Target, an AIG2-like gamma-glutamyl cyclotransferase from Alphaproteobacteria: MTSGSAGDKPERVWGFYYGGLINPKVMQQLGMAPAAQDVAMLPGYELQISPLMNLVRNDRQAAYGLLLLLTHDEIAHVYGQLKAKYYPYPVLARDREGRERAALCYLLPKLEPGQAEAQYVTNLLEPATALGFPGWYLDRIRSFLPR

Starting binder, a 126-residue nanobody: EVQLVESGGGLVQPGGSLRLSCAASGRTGSLQQFAWFRQAPGQEREFVAGILRIEDFTLYADSVRGRFTNSRDNSKNTLYLQMNSLRAEDTAVYYCAASDDLGVNIRDPYSGEFYWGQGTLVTVSS

Backbone model:
């Protein structure tokens, strides 16, 4: 039987999340309880969906997502469940006020050839719109829909 | 309208394996989450495993984690449950379920509207 104490709080890490976790219903289903969150952009990266969500370096582009403050256990549960193994990379994300925050961003080191599933792409648009991502970014997401 | 049809149930000895399938048909494009539930005699229907369509996030009940693997073949609109290291307490009717609303709690068979299959019986007995 344990009682709470100041020394028992789990460490939390800022992460930049650009895929399914931008949808609060997905967070709820996974049992995620971020201690803090903010809408953010990540300069120097470009969204790819081929067929899995990823970001690739492109100094002329940016990606949008959420900064989430999660425990290591929560992060491990999310990424341990995915079919592909994502790896953490340190990034500087920028909030709506232009303030930078160091965060981990999980990326795939190799692009696989393939095409995104239409419903997968469509499912990103609602939460992206609700979060206020800019129109050009919504158009980028739409560009992954099959012709 | 969505229809779900399970298959692959049967009799197996403890420690054995079975693979369940759930074929989805009809207006499947709106589905957002998929799950397996099970119901043993005299028990409530309980969550076994789930997949959120977005990024195919998978979820498992603690009692099956490490033994069961669910997966989805998008090209065939089919959900699979690979059950390994089966135990007597896994004996149940297994149901495939799906929902077009991410607001429905995937772990709670009574939280909202699911489309349901007819069930397939798995019996683990020596």

The site is mostly helical. The target's Val26, Leu30, Val78 and Leu82 form a hydrophobic patch, covered by the binder's CDR2 residues Leu52, Phe57 and Leu59. The middle of CDR2 reaches the target's Gly20 and Tyr120, CDR1 hydrogen-bonds to the target's Asn123 and Gln29, and the CDR3 backbone also engages Gln29. Residues are numbered sequentially along each chain, without an antibody numbering scheme.

Every structure and binding outcome here is a computational prediction, not a measurement. Each trial is compared with the current lead, initially the starting nanobody.

Trial 1 makes the replacement G29F in CDR1, and computed binding goes down sharply. The binder's Gly29 only grazes the target's Gln119, and the variant has no reliable bound pose. A phenyl ring may not fit here, or the loop may need the backbone freedom of glycine.

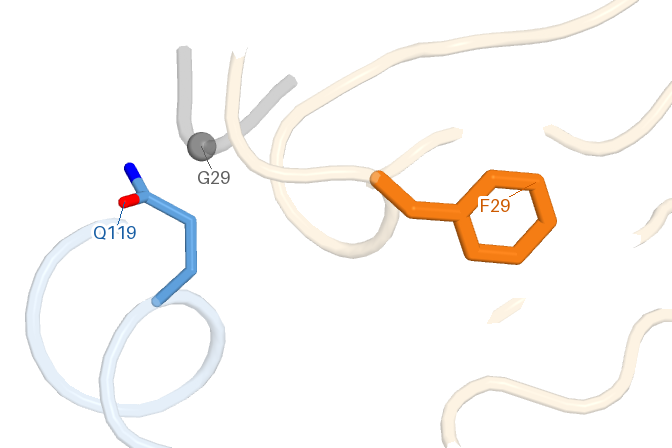
G29F, overlaid on the earlier pose near the target's Gln119, with the old side chain gray, the new one orange and target residues blue. Throughout, dashed lines are the polar contacts of just the one model drawn; the text goes by what most predictions agree on, which may be fewer bonds.

Trial 2 combines R53G and E55D in CDR2 and is predicted to weaken binding. In the current lead, Arg53 forms a salt bridge with the target's Glu117 and rests against Gln119. The binder's Glu55 fits against the target's Gly19, Met53 and Tyr120, hydrogen-bonding to Tyr120 and the Gly20 backbone. The variant cannot be placed with confidence. Aspartate may be too short to make those bonds, and glycine may loosen the loop, but their effects cannot be separated.

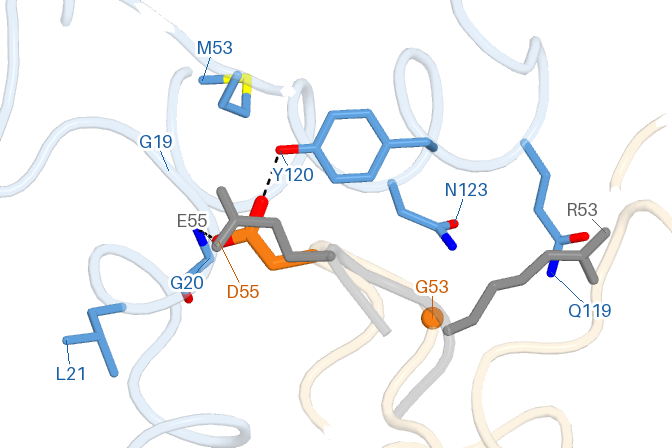
R53G and E55D, with target residues including Gly20, Met53, Gln119 and Tyr120.

Trial 3, L52R with F57I in CDR2, is computed to be highly unfavorable. The binder's Leu52 lies against the target's Val26, Gln29 and Leu30, while its Phe57 spans the hydrophobic patch. No dependable pose emerges for the variant. Burying a charged arginine among nonpolar side chains is a plausible cost, although losing the aromatic ring could contribute.

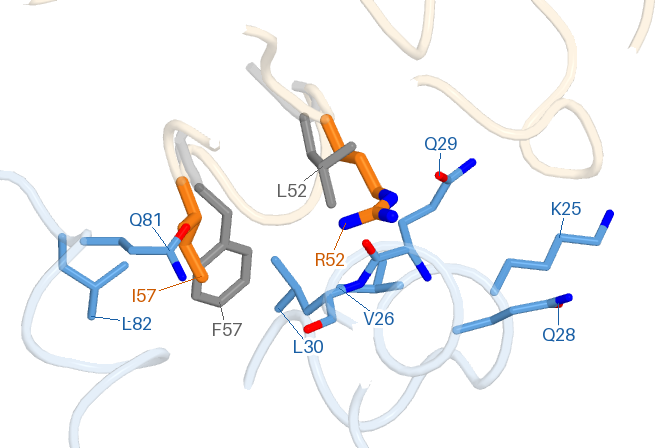
L52R and F57I, overlaid on the earlier pose beside the target's Val26, Gln29, Leu30 and Leu82.

Trial 4 pairs L52I with I54N in CDR2, and computed binding is essentially unchanged. Ile52 meets the same target residues as leucine did. The binder's Ile54 lay against the target's Gly20 and Tyr120; Asn54 keeps the Tyr120 contact and hydrogen-bonds to the target's Asn123. The binder's Tyr60 also comes to rest on the target's Gln81. The new contacts may offset the lost one, and the current lead stays.

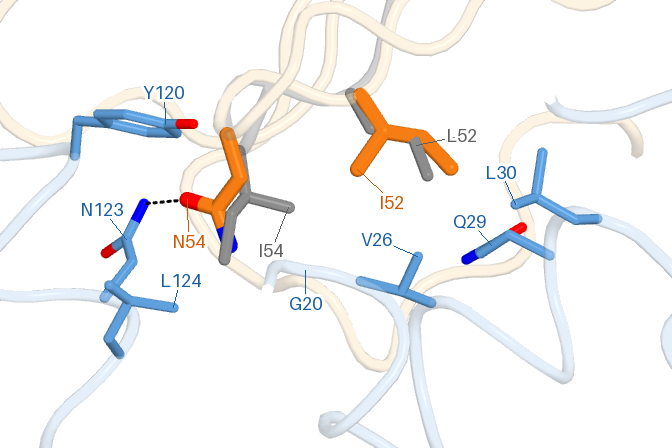
L52I and I54N among the target's Gly20, Val26, Leu30, Tyr120 and Asn123.

Trial 5 introduces G29D in CDR1 and E55K in CDR2, which together are predicted to weaken binding greatly. The variant has no trustworthy pose. Lysine reverses the charge at binder position 55 and cannot accept hydrogen bonds from the target's Gly20 backbone and Tyr120 as glutamate can. However, replacing the binder's Gly29 was costly by itself in trial 1, so either change could be responsible.

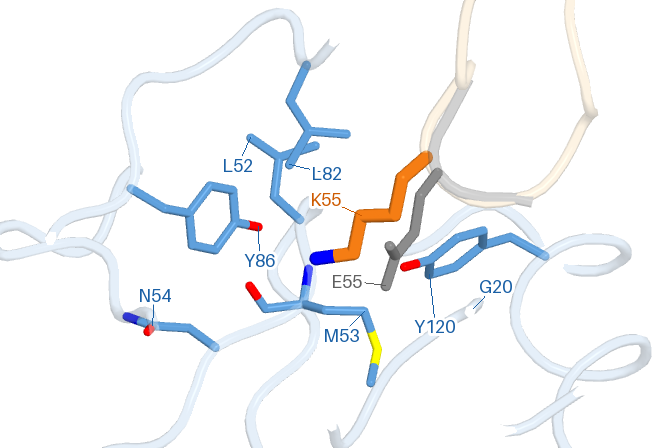
E55K, overlaid on the earlier pose near the target's Gly20, Met53 and Tyr120.

Trial 6 makes R53L in CDR2, and computed binding goes up. The salt bridge to the target's Glu117 disappears, and Leu53 only brushes the target's Gln119 and Tyr120. Meanwhile, the binder's Leu31 gains a backbone hydrogen bond to Gln119. The benefit may be indirect, with leucine letting CDR1 settle against the target. An exposed salt bridge is often worth little, since both charges must shed water to form it. R53L is carried forward in the new lead.

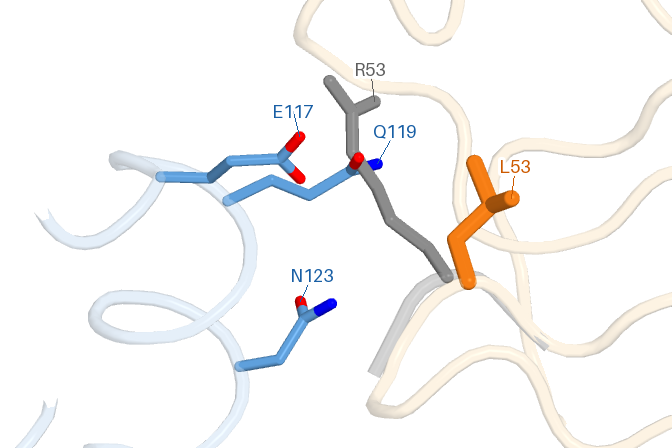
R53L beside the target's Glu117, Gln119 and Asn123.

Trial 7 combines the reversal L53R with N105D in CDR3 and is computed to be unfavorable. The restored arginine only skims the target's Glu117 and Gln119, and binder residue 105 stays at the fringe of the target's Gln29. The binder's Leu31 loses its bond to Gln119, while its Ile54 and Glu55 lose their packing against the target's Asn123 and Met53, respectively. Given trial 6, arginine is the likelier cause, though this pair alone cannot show it.

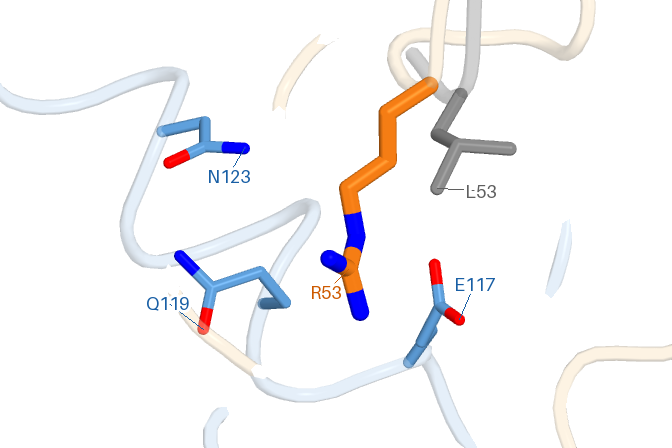
L53R with the target's Glu117, Gln119 and Asn123.

In trial 8, F57N in CDR2 and R107N in CDR3 leave computed binding about level. The binder's Phe57 covered the target's Val26, Leu30, Val78 and Leu82, whereas Asn57 reaches only Leu30. Binder residue 107 hardly meets the target's Gln29 in either form. Gains elsewhere may compensate: the binder's Leu53 makes a backbone hydrogen bond to the target's Asn123, and its Ile54 leans on the target's Val26. The ring thus appears dispensable in this setting, despite its broad contact. Neither replacement is kept.

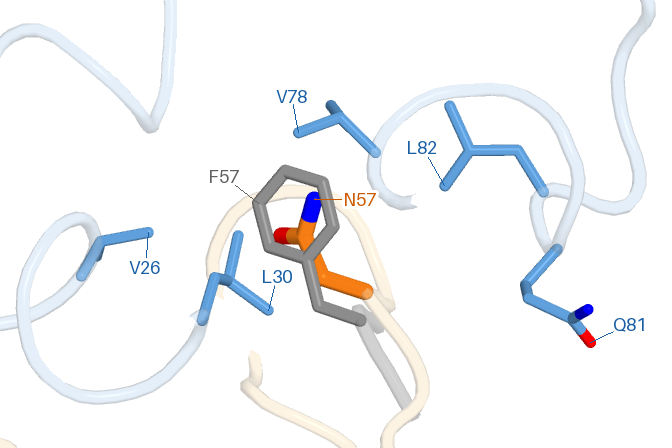
F57N facing the target's Val26, Leu30, Val78 and Leu82.

Trial 9 tests N105D alone, with no appreciable change in predicted binding. Asparagine and aspartate both make only glancing contact with the target's Gln29. This supports attributing the loss in trial 7 to L53R. The current lead keeps Asn105.

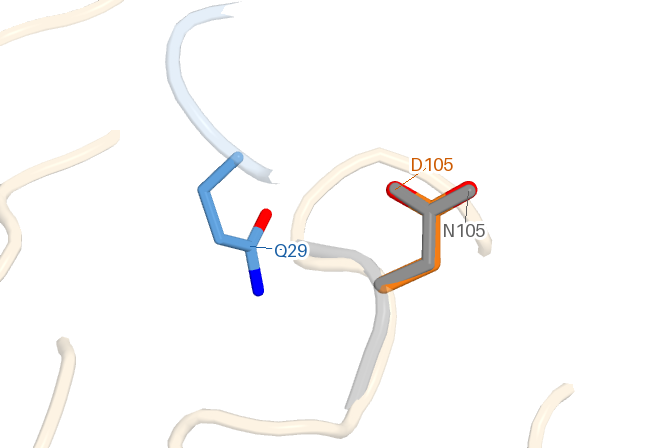
N105D next to the target's Gln29.

With L53Y and D56K in CDR2, trial 10 sends computed binding steeply down. In the current lead, Leu53 lightly touches the target's Gln119 and Tyr120, and Asp56 is similarly marginal at the target's Gln81 and Tyr120. The variant's placement is uncertain. Since Asp56 paired with the target's Lys83 in the starting design, a lysine here may be repelled. The bulkier tyrosine could also crowd the loop.

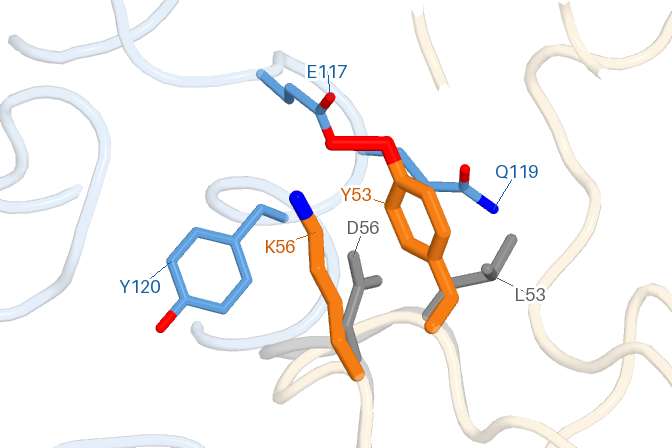
L53Y and D56K near the target's Glu117, Gln119 and Tyr120.

Trial 11 makes L31F and F34Y in CDR1 and is predicted to strengthen binding greatly. Phe31 gives up leucine's backbone hydrogen bond and merely grazes the target's Gln119, while binder residue 34 has no persistent target contact before or after. The gains appear in CDR2: Leu53 makes a backbone hydrogen bond to the target's Asn123, and Asp56 rests against the target's Lys83 and hydrogen-bonds to its Tyr120. The replaced residues' own contacts do not explain the result; they may act by repositioning the loops. Neither can be credited alone, and both join R53L in the new lead.

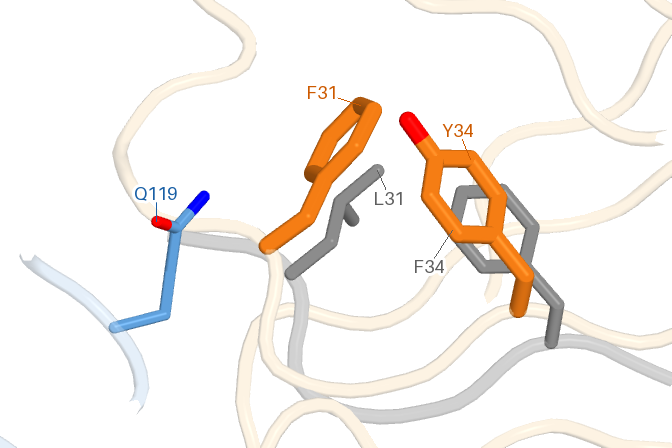
L31F and F34Y, with the target's Gln119.

Trial 12, L102S in CDR3, is computed to be strongly unfavorable. The binder's Leu102 lies along the target's Lys25 and makes a backbone hydrogen bond to its Gln29. Serine still touches Lys25 but loses that bond, and a new backbone bond from the binder's Phe31 to the target's Asn123 does not rescue it. Leucine probably covers the hydrocarbon part of the lysine better and thereby holds the CDR3 backbone in position.

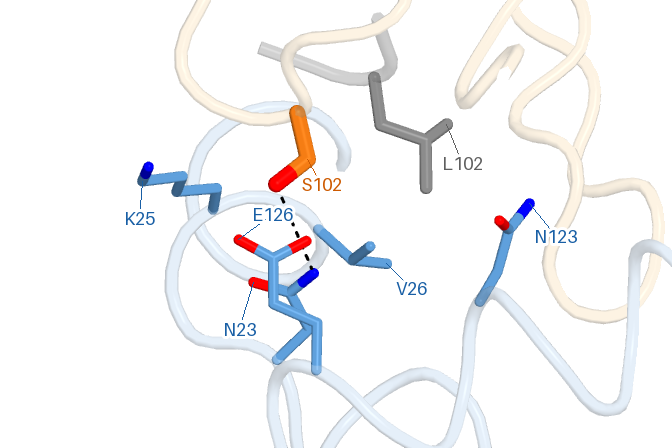
L102S, with target residues including Asn23, Lys25 and Val26.

Trial 13 makes L59M in CDR2, and computed binding goes down. Both side chains sit against the target's Leu30, but the binder's Asp56 loses its packing with the target's Lys83. Branched leucine may brace the loop better than flexible methionine, so the current lead retains it.

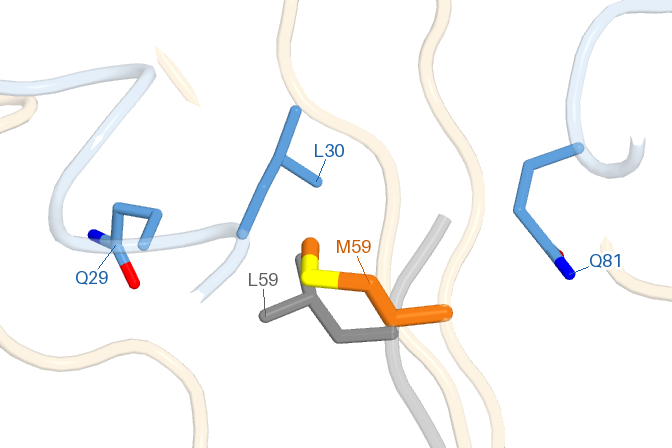
L59M beside the target's Gln29, Leu30 and Gln81.

Trial 14 joins L53Y and E55M in CDR2 and is predicted to weaken binding severely. In the current lead, Leu53 bonds through its backbone to the target's Asn123, while Glu55 bonds to the target's Gly20 backbone and contacts its Met53. No convincing pose is found for the variant. Methionine lacks the carboxylate that accepts the Gly20 bond, but tyrosine was also present in trial 10 and may share the blame.

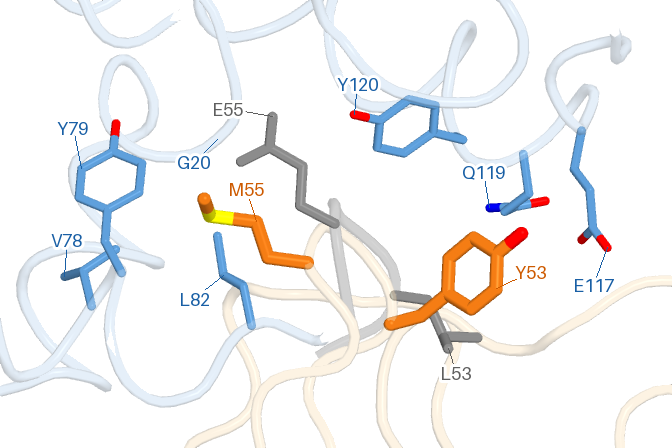
L53Y and E55M, with target residues including Gly20, Glu117, Gln119 and Tyr120.

In trial 15, L53H and L59P in CDR2 bring computed binding far down. The original leucines engage the target's Asn123 and Leu30, respectively, and the variant cannot be positioned reliably. Proline restricts the backbone and removes an amide hydrogen, which could distort the strand at the end of CDR2. Histidine's contribution is unresolved.

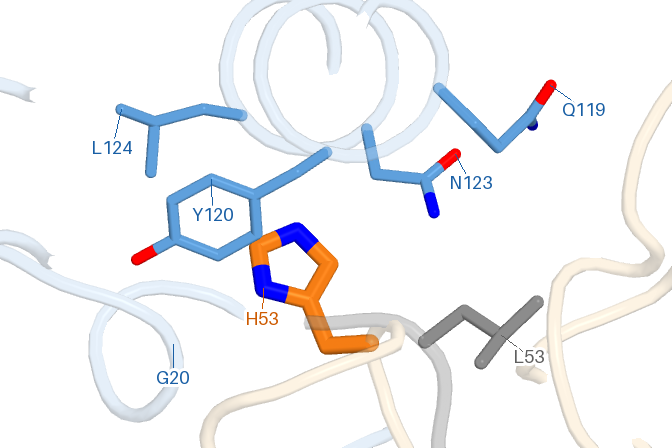
L53H near the target's Gln119, Tyr120 and Asn123.

The best design overall comes from trial 11 and carries L31F, F34Y and R53L. Its computed binding is far stronger than that of the starting nanobody, and its interface is predicted with moderate confidence.

Its sequence: EVQLVESGGGLVQPGGSLRLSCAASGRTGSFQQYAWFRQAPGQEREFVAGILLIEDFTLYADSVRGRFTNSRDNSKNTLYLQMNSLRAEDTAVYYCAASDDLGVNIRDPYSGEFYWGQGTLVTVSS

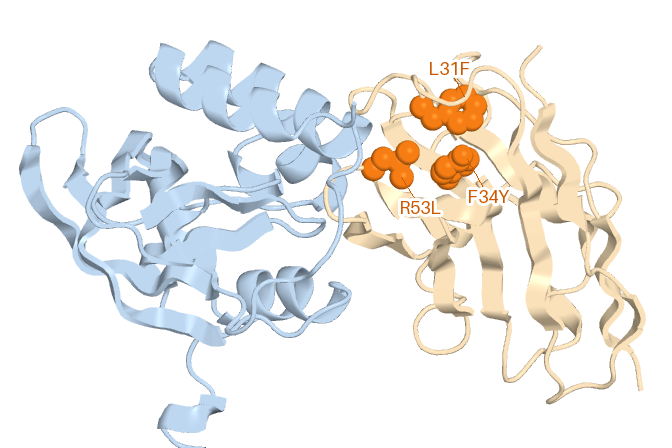
The whole complex, with the target pale blue, the binder pale orange and the side chains of Phe31, Tyr34 and Leu53 as orange spheres.

For this target, the predictions favor an interface centered on CDR2, with acidic side chains at binder positions 55 and 56. Glutamate at 55 reaches the target's Gly20 backbone, and aspartate at 56 forms a salt bridge with its Lys83 and a hydrogen bond with its Tyr120. Over the hydrophobic patch, they favor leucine or isoleucine at binder position 52 and leucine at 59. Positions 54 and 57 look more forgiving, each having tolerated asparagine alongside another replacement.

Leucine is preferred to arginine at binder position 53, and Phe31 with Tyr34 is favored as a pair in CDR1. In CDR3, the predictions favor Leu102 against the target's Lys25, with backbone hydrogen bonds to the target's Gln29.

On the binder, they disfavor phenylalanine at 29, methionine at 59 and serine at 102, each tested alone. Paired replacements give less certain warnings against arginine at 52, glycine or aromatic rings at 53, any of the tested departures from glutamate at 55, lysine at 56 and proline at 59.